The target is a DUF2185 domain-containing protein from Bacillota, possibly a single domain of it: MNHTTVITTKNIVNGEKDILLVSHDEDDGMWEFLEGDVVKEEEAMIISLYEMVNIDPTVNQIADLPLGWIAYRDSKLDAWTKRKNE

The starting design is a minibinder of 93 residues: EVINFKPSDFEEMKKYLRSFKMKSLFIRFALQLVLNAEDFLKKGKGDKKELVKRIENFEELVKQWFAGGGYPDLEANILSIMENLRKAIKESQ

This is the structural model for those sequences.
């Protein structure tokens, strides 16, 4: 496992929002687990990958998301759609 | 490459941040803060104390993320941009 930490939002960690957009960023290698809305810097949190999986195990379904790709879905109950972020 | 930014180098800061092919959250946050600082200094838009607090909070997040290493030039450039924004804002009336 090449990443031990990921970035997400306070509302995802608190359970108030679901993960609807995941990005594996080419420029800095960051994994972002987001609500899909505009994110302000004050809302961002860094947590361990283990904590992220505990919060929402469905992120395991896109563990193979390549560098430079995103995954998105309409709701927590929907399947992930993956695409290259061009 | 580490870039030696100066206070009020807004065009160089924006050029650097816009050069990234895929804009991670940190690149996007940094660019937004540059734009907000420029609007404050040139147009009086926004609140000085709130803007400085946002920059400081973001600096801590950047340091926390990059603590593992691997991207030292990116970390240095983002933090240098933030430091120079703070300097420019503090020196304003």
């Amino acid at each position: 496992m090449n990443h031990t930490t990921v970035i997400t939002t306070k509302n995802i960690v608190n359970g108030e929002k679901d993960i609807l957009l995941v990005s594996h960023d080419e420029d800095d290698g960051m994994w972002e687990f987001l609500e899909g809305d505009v994110v302000k810097e004050e809302e961002a949190m860094i947590i361990s990958l283990y904590e992220m999986v505990n919060i929402d195990p469905t992120v395991n379904q896109i563990a193979d998301l390549p560098l430079g790709w995103i995954a998105y879905r309409d709701s927590k109950l929907d399947a992930w759609t993956k695409r290259k972020n061009e | 490459e580490v870039i030696n930014f100066k206070p009020s180098d807004f065009e160089e800061m924006k050029k650097y941040l816009r050069s990234f092919k895929m804009k991670s959250l940190f690149i996007r946050f940094a660019l937004q803060l540059v734009l907000n600082a420029e609007d404050f200094l040139k147009k009086g838009k926004g609140d000085k104390k709130e803007l400085v607090k946002r920059i400081e909070n973001f600096e801590e997040l950047v340091k926390q993320w990059f603590a593992g290493g691997g991207y030292p030039d990116l970390e240095a450039n983002i933090l240098s941009i933030m430091e120079n924004l703070r300097k420019a804002i503090k020196e304003s009336q």

The site combines an acidic stretch of the target, D25 to D28, with hydrophobic strand residues such as I7, M30 and I46 and the glutamates E32 and E41. The binder meets it mainly through helix 2, the loop before it, and helix 3. Below, target residues are marked as such, and all others belong to the binder. Every structure and effect described here is predicted, and none rests on a binding measurement.

Round 1 makes the edit L33F in helix 2, where the leucine only grazes target E41. The modelled interface improves, and the edit is carried forward. F33 rests against target E41, probably because the larger ring reaches the carbon atoms of the glutamate side chain more easily. The gain comes despite the loss of the backbone hydrogen bond from M22 to target D27 and of the contact between L25 and target L34.

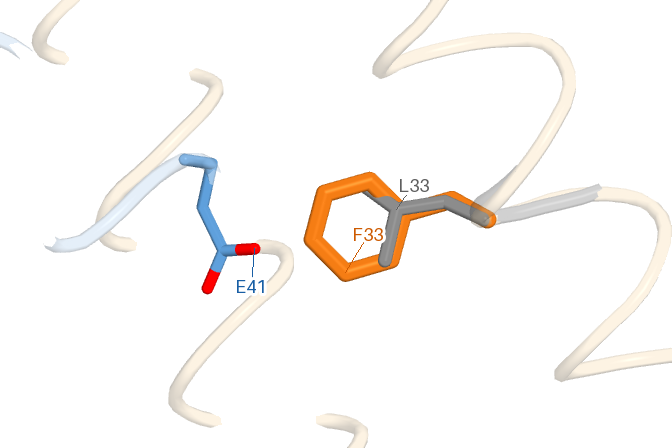
L33F beside target E41, with the old side chain in gray, the new one in orange and the target in blue. Each close-up shows one of several predicted models, with close polar atoms joined by dashes; the discussion ignores those that don't recur across predictions.

Round 2 tries R54D in helix 3, where the arginine now lies at the fringe of target E41 and E42. The edit is predicted to be severely damaging and is dropped. The binder can no longer be placed reliably on the target. A likely cause is repulsion, since a negative charge replaces a positive one near these glutamates.

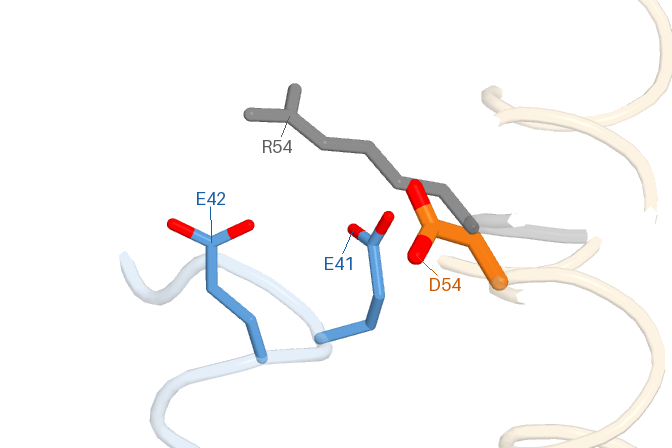
R54D with target E41 and E42.

Round 3 combines R54Y, W65R and Y71H. R54 borders target E41 and E42, W65 in helix 3 covers target T5, V6, I7, M30 and I46, and the loop residue Y71 lies along target D27 to G29. The modelled interface deteriorates sharply, and the edits are discarded. R65 and H71 form hydrogen bonds to the backbone of target D28, but R65 retains only target M30 from the tryptophan's patch, and Y54 merely brushes target E42. Putting a charge on a hydrophobic surface may contribute, though the edits cannot be judged separately.

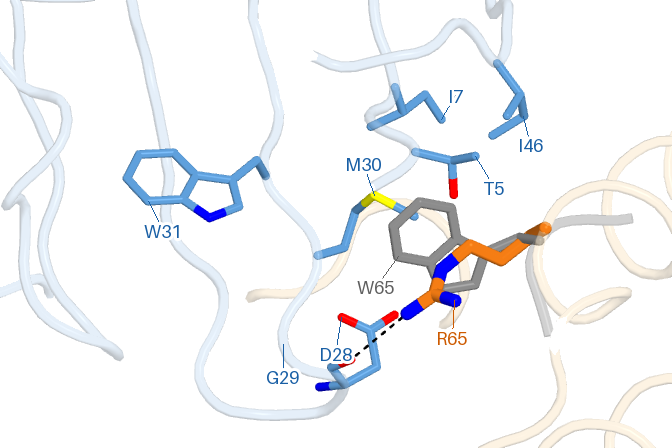
W65R among target T5, I7, D28, M30 and I46.

Round 4 introduces S24K, L25I and Q64W. S24, in the loop before helix 2, touches target D25 and forms a hydrogen bond with target D28. L25 contacts target E32 and V39, with a backbone hydrogen bond to the former, and Q64 in helix 3 leans on target I46. The set is predicted to impair binding greatly and is not kept. No dependable binding arrangement emerges, so the contacts cannot show which edit is responsible.

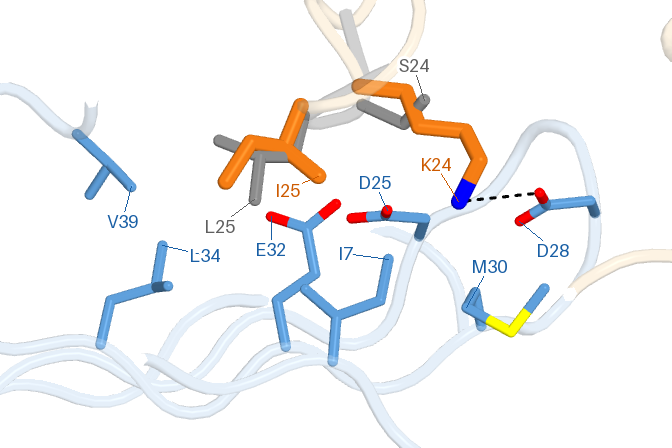
L25I and S24K with target D25, D28, E32 and V39.

Round 5 tests S24K alone, replacing the serine next to target D25 and D28. The variant is inferior by the score and is set aside. K24 forms a salt bridge with target D28, but R28 loses its own with target E32, and L25 and F26 lose some packing. The long lysine may displace its neighbors, so that an attractive charge pair costs more than it returns.

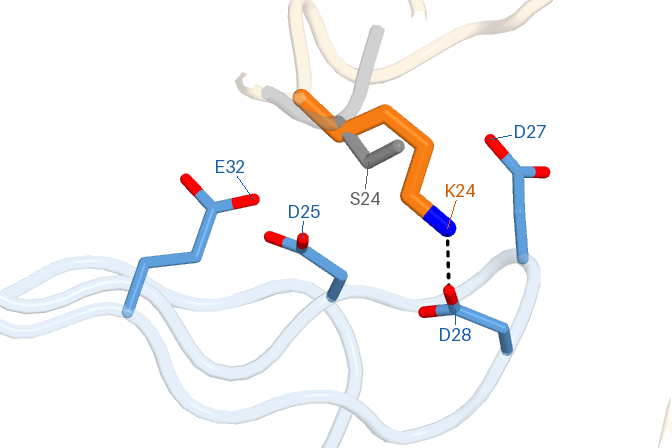
S24K with target D25, D27, D28 and E32.

Round 6 makes S24Y, again changing the hydrogen bond partner of target D28. The edit is predicted to be strongly deleterious and is rejected. Y24 lies against target D25 and D27 without that bond. Although K21 gains a salt bridge to target E26, M22 loses contact with target D25, G68 and N85. The ring is probably too bulky to take the serine's place.

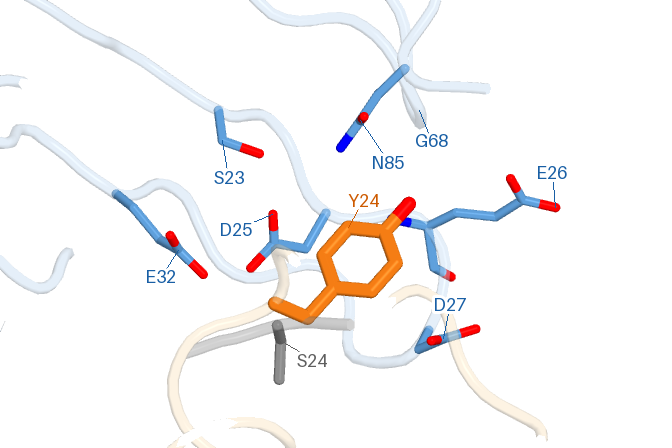
S24Y with target D25, E26, D27, G68 and N85.

Round 7 brings together R28L, F29Y and F58Y. In helix 2, R28 forms a salt bridge with target E32 and F29 nestles among target V39, K40, E41 and A44, while F58 in helix 3 touches target E41. The variant is far inferior by the score and goes no further. Its position on the target is uncertain. Leucine cannot sustain the salt bridge, and the added hydroxyls may be hard to accommodate, but neither effect is isolated.

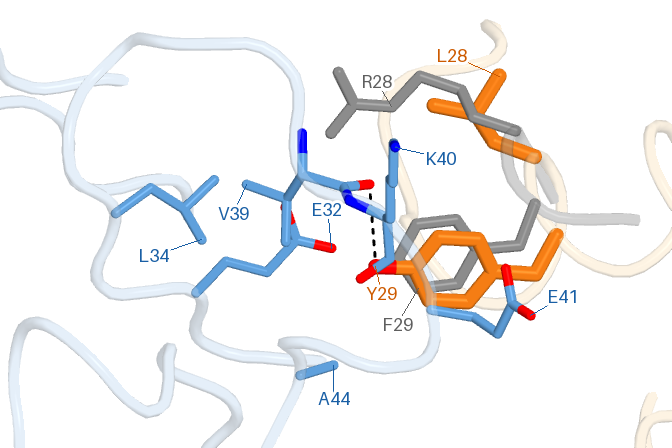
F29Y and R28L with target E32, V39, K40, E41 and A44.

Round 8 applies W65A to the tryptophan spanning target T5, V6, I7, M30 and I46. The edit is predicted to be advantageous and joins L33F in the best design so far. A65 still touches target M30 and I46. The loop before helix 2 also changes partners: K21 gains a salt bridge to target E26 and a backbone hydrogen bond to target D27, and K23 meets target N85, while M22 leaves target D25, G68 and N85. Removing the large ring may let the binder settle more comfortably as a whole. A residue with many contacts is therefore not necessarily the best fit.

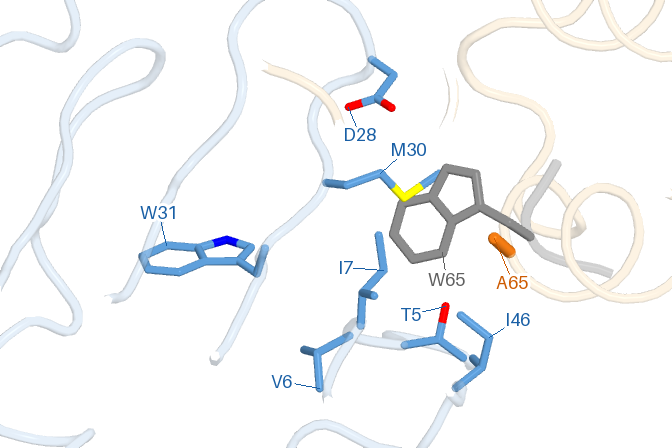
W65A with target T5, V6, I7, M30 and I46.

Round 9 tries S24N, F26T and F29Y. S24 bonds to target D28, F26 in helix 2 covers target I7 and M30, and F29 contacts target V39 to E41 and A44. The combination is predicted to be highly damaging and is dropped. N24 keeps the hydrogen bond, T26 adds one to target D28, and Y29 adds one to the backbone of target V39. However, position 26 gives up its hydrophobic contacts, and A65 and F66 part from target M30. The new polar bonds apparently do not repay the lost packing.

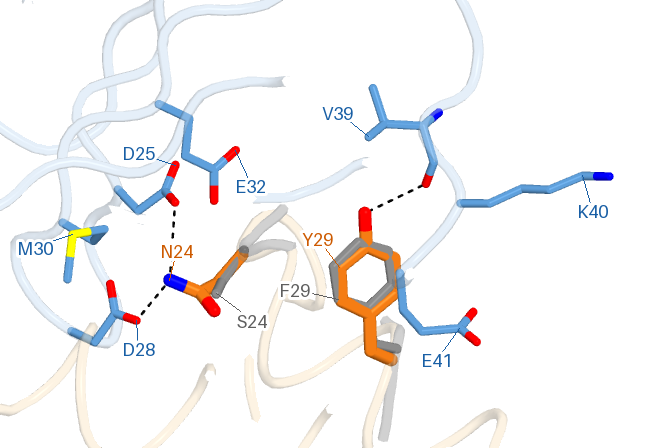
F29Y and S24N with target D25, D28, V39, K40 and E41.

Round 10 makes M22L, F26L and K43N. The loop residue M22 now only skims target D27, F26 rests on target I7 and M30, and K43 in helix 2 has no lasting target contact. The set is predicted to improve binding, and all three edits are carried forward. Each new residue has much the same contacts as the old, while A65 gains a backbone hydrogen bond to target T5. The smaller, still hydrophobic L26 might allow a closer approach, but no single edit can be credited.

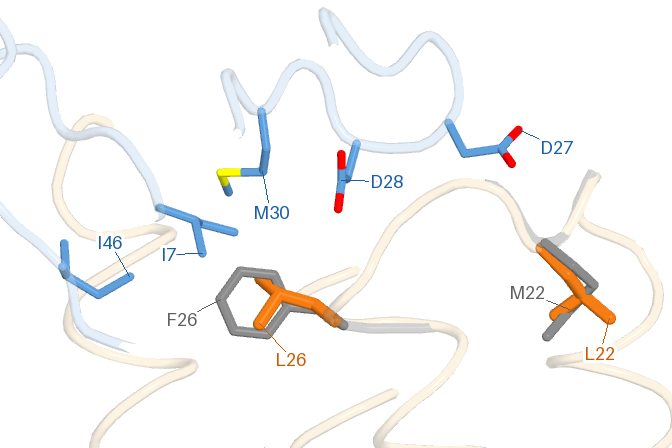
F26L and M22L with target I7, D27, D28 and M30.

Round 11 tests A65E, where the alanine touches target M30 and I46 and has that backbone bond to target T5. The modelled interface deteriorates severely, so alanine stays. E65 forms a hydrogen bond with target T5 and lies against target I7, M30 and I46, while L26 loses target M30 and L61 loses target A44 and M45. Burying a carboxylate among hydrophobic groups is probably costly, and its length may disturb nearby packing.

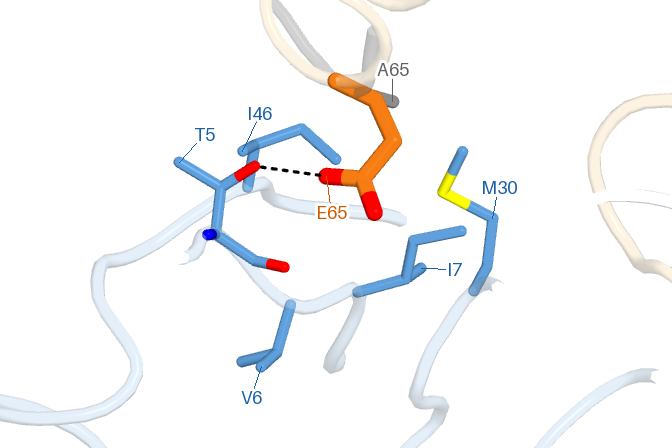
A65E with target T5, I7, M30 and I46.

Round 12 introduces L25F in helix 2, where the leucine contacts target E32, L34 and V39. The edit is predicted to be deleterious and is not kept. F25 preserves the backbone hydrogen bond to target E32 and reaches target I7, E41 and A44, but F29 loses target V39 and A44. The two rings seem to compete for the same surface.

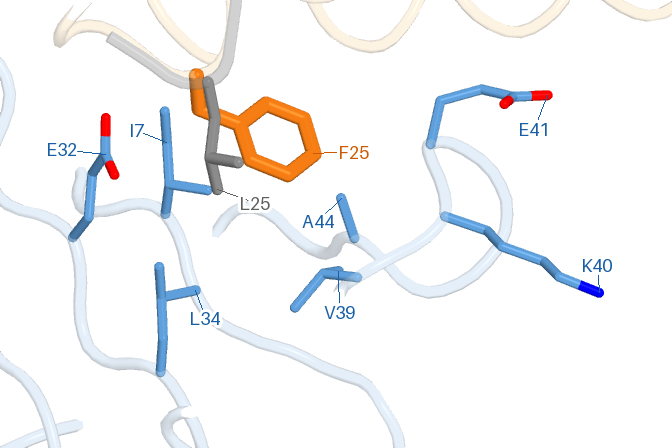
L25F with target I7, E32, L34, V39, E41 and A44.

Round 13 makes Q64G, at the glutamine that leans on target I46. The edit is predicted to be neutral, and the best design so far keeps Q64. G64 has only marginal contact with target T5 and I46, which suggests that the glutamine's packing contributes little.

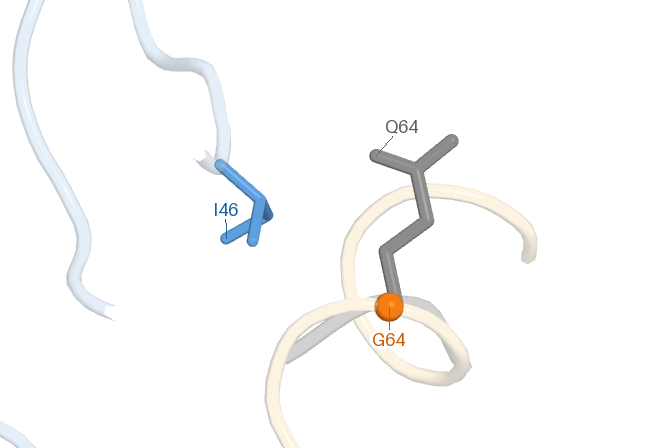
Q64G beside target I46.

Round 14 combines K21R, F33M and L61R. K21 bonds to target E26 and D27, F33 touches target E41, and L61 in helix 3 lies across target A44, M45 and I46. The variant is inferior by the score and is discarded. R21 and M33 preserve the old contacts, and R21 adds a hydrogen bond to the backbone of target N85. R61 forms a salt bridge and a hydrogen bond with target E41 but leaves target A44 and M45. That trade of hydrophobic for polar contact is a plausible cause, although it is not tested alone.

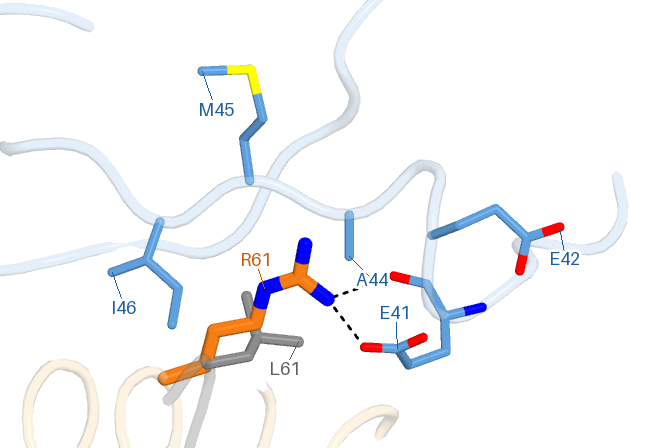
L61R with target E41, A44, M45 and I46.

Round 15 tries L26M, A65Y and L74H. L26 contacts target I7 and M30, A65 meets target T5, M30 and I46, and L74 in helix 4 touches target D28. The edits are predicted to impair binding and are dropped. Y65 makes broad contact and a hydrogen bond with target D28, but M26 and H74 scarcely reach the target, and K21 loses its bonds to target E26 and D27. Those bonds appeared with W65A, so renewed bulk at position 65 may be reversing that adjustment.

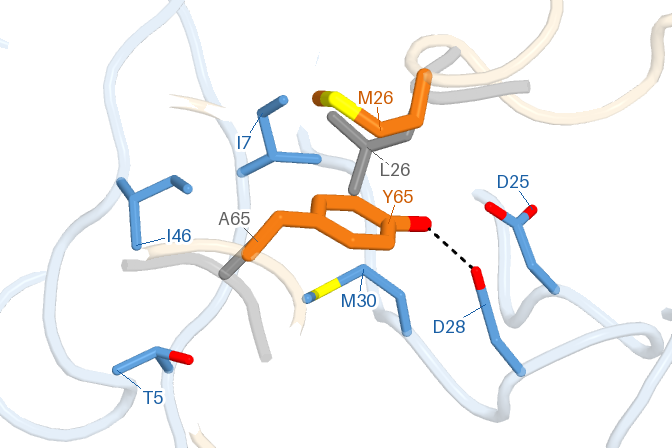
A65Y and L26M with target T5, I7, D28, M30 and I46.

Round 16 makes P7E, R18K and F33L. Neither P7 in a loop nor R18 in helix 1 contacts the target consistently, whereas F33 rests on target E41. The modelled interface deteriorates, and the set is rejected. E7 and K18 likewise find no stable partner, and L33 only grazes target E41. Losing the ring is the likeliest explanation, in agreement with round 1, though the other edits may contribute.

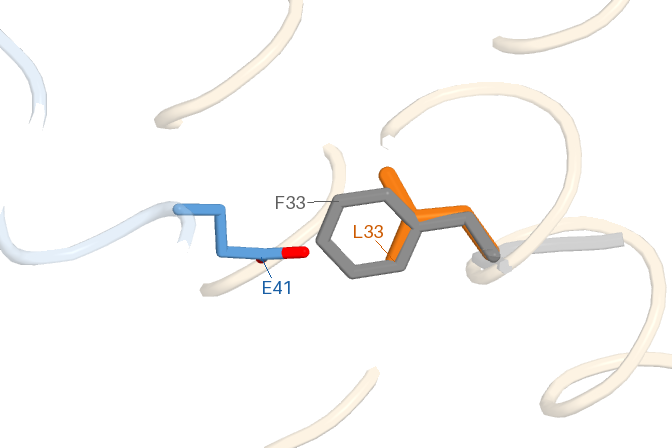
F33L beside target E41.

Round 17 tests S24F, at the serine that touches target D25 and bonds to target D28. The edit is predicted to be strongly damaging, and serine stays. F24 lies against target D25 and D27 but has no hydroxyl for the hydrogen bond. K23, I27 and F66 lose target N85, D27 and M30, respectively. As with lysine and tyrosine, a large side chain here appears to unsettle the surrounding interface.

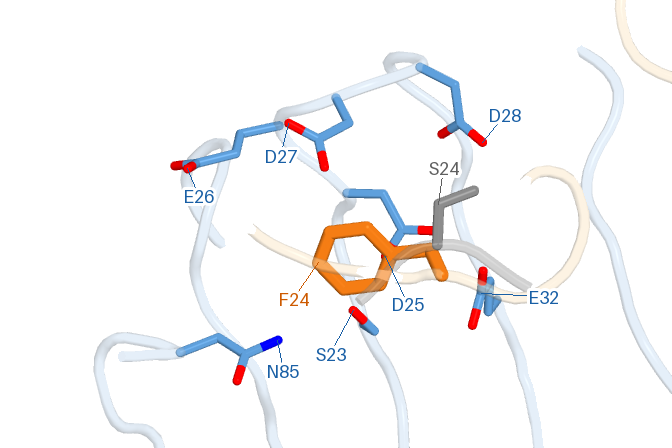
S24F with target D25, D27, D28 and N85.

The best design overall comes from round 10 and carries M22L, F26L, L33F, K43N and W65A. It is far superior to the start by the score, and its interface is predicted with confidence.

Its sequence is: EVINFKPSDFEEMKKYLRSFKLKSLLIRFALQFVLNAEDFLKNGKGDKKELVKRIENFEELVKQAFAGGGYPDLEANILSIMENLRKAIKESQ

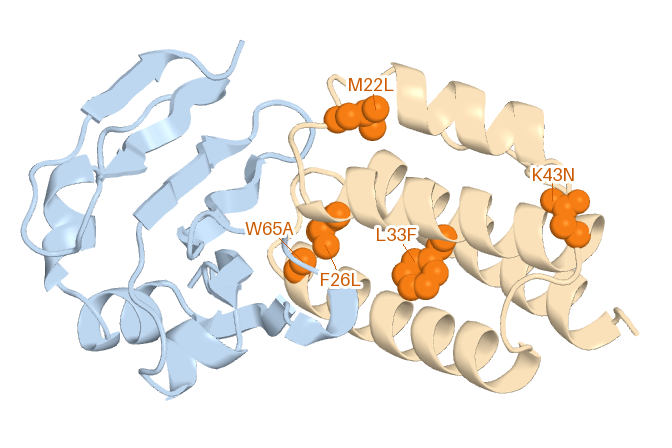
The final complex, with the target in pale blue, the binder in pale orange and the side chains that differ from the start as orange spheres.

Against this target, the predictions favor a binder with well-fitted hydrophobic side chains over the strands: L26 on target I7 and M30, L61 on target A44 to I46, and a small residue such as alanine at position 65. L25 and F29 share the surface around target V39, and an aromatic ring at position 33 reaches target E41. The acidic parts of the target are best met by a small hydrogen bond donor at position 24, for target D28, and by positive charges at position 21, for target E26, and position 54, for target E41 and E42. The side chain at position 64 seems to matter little.

The predictions disfavor large residues at position 24, a ring at 25, a negative charge at 54, and bulk or charge at 65. They also suggest caution with any new hydrogen bond or salt bridge that comes at the expense of existing hydrophobic packing.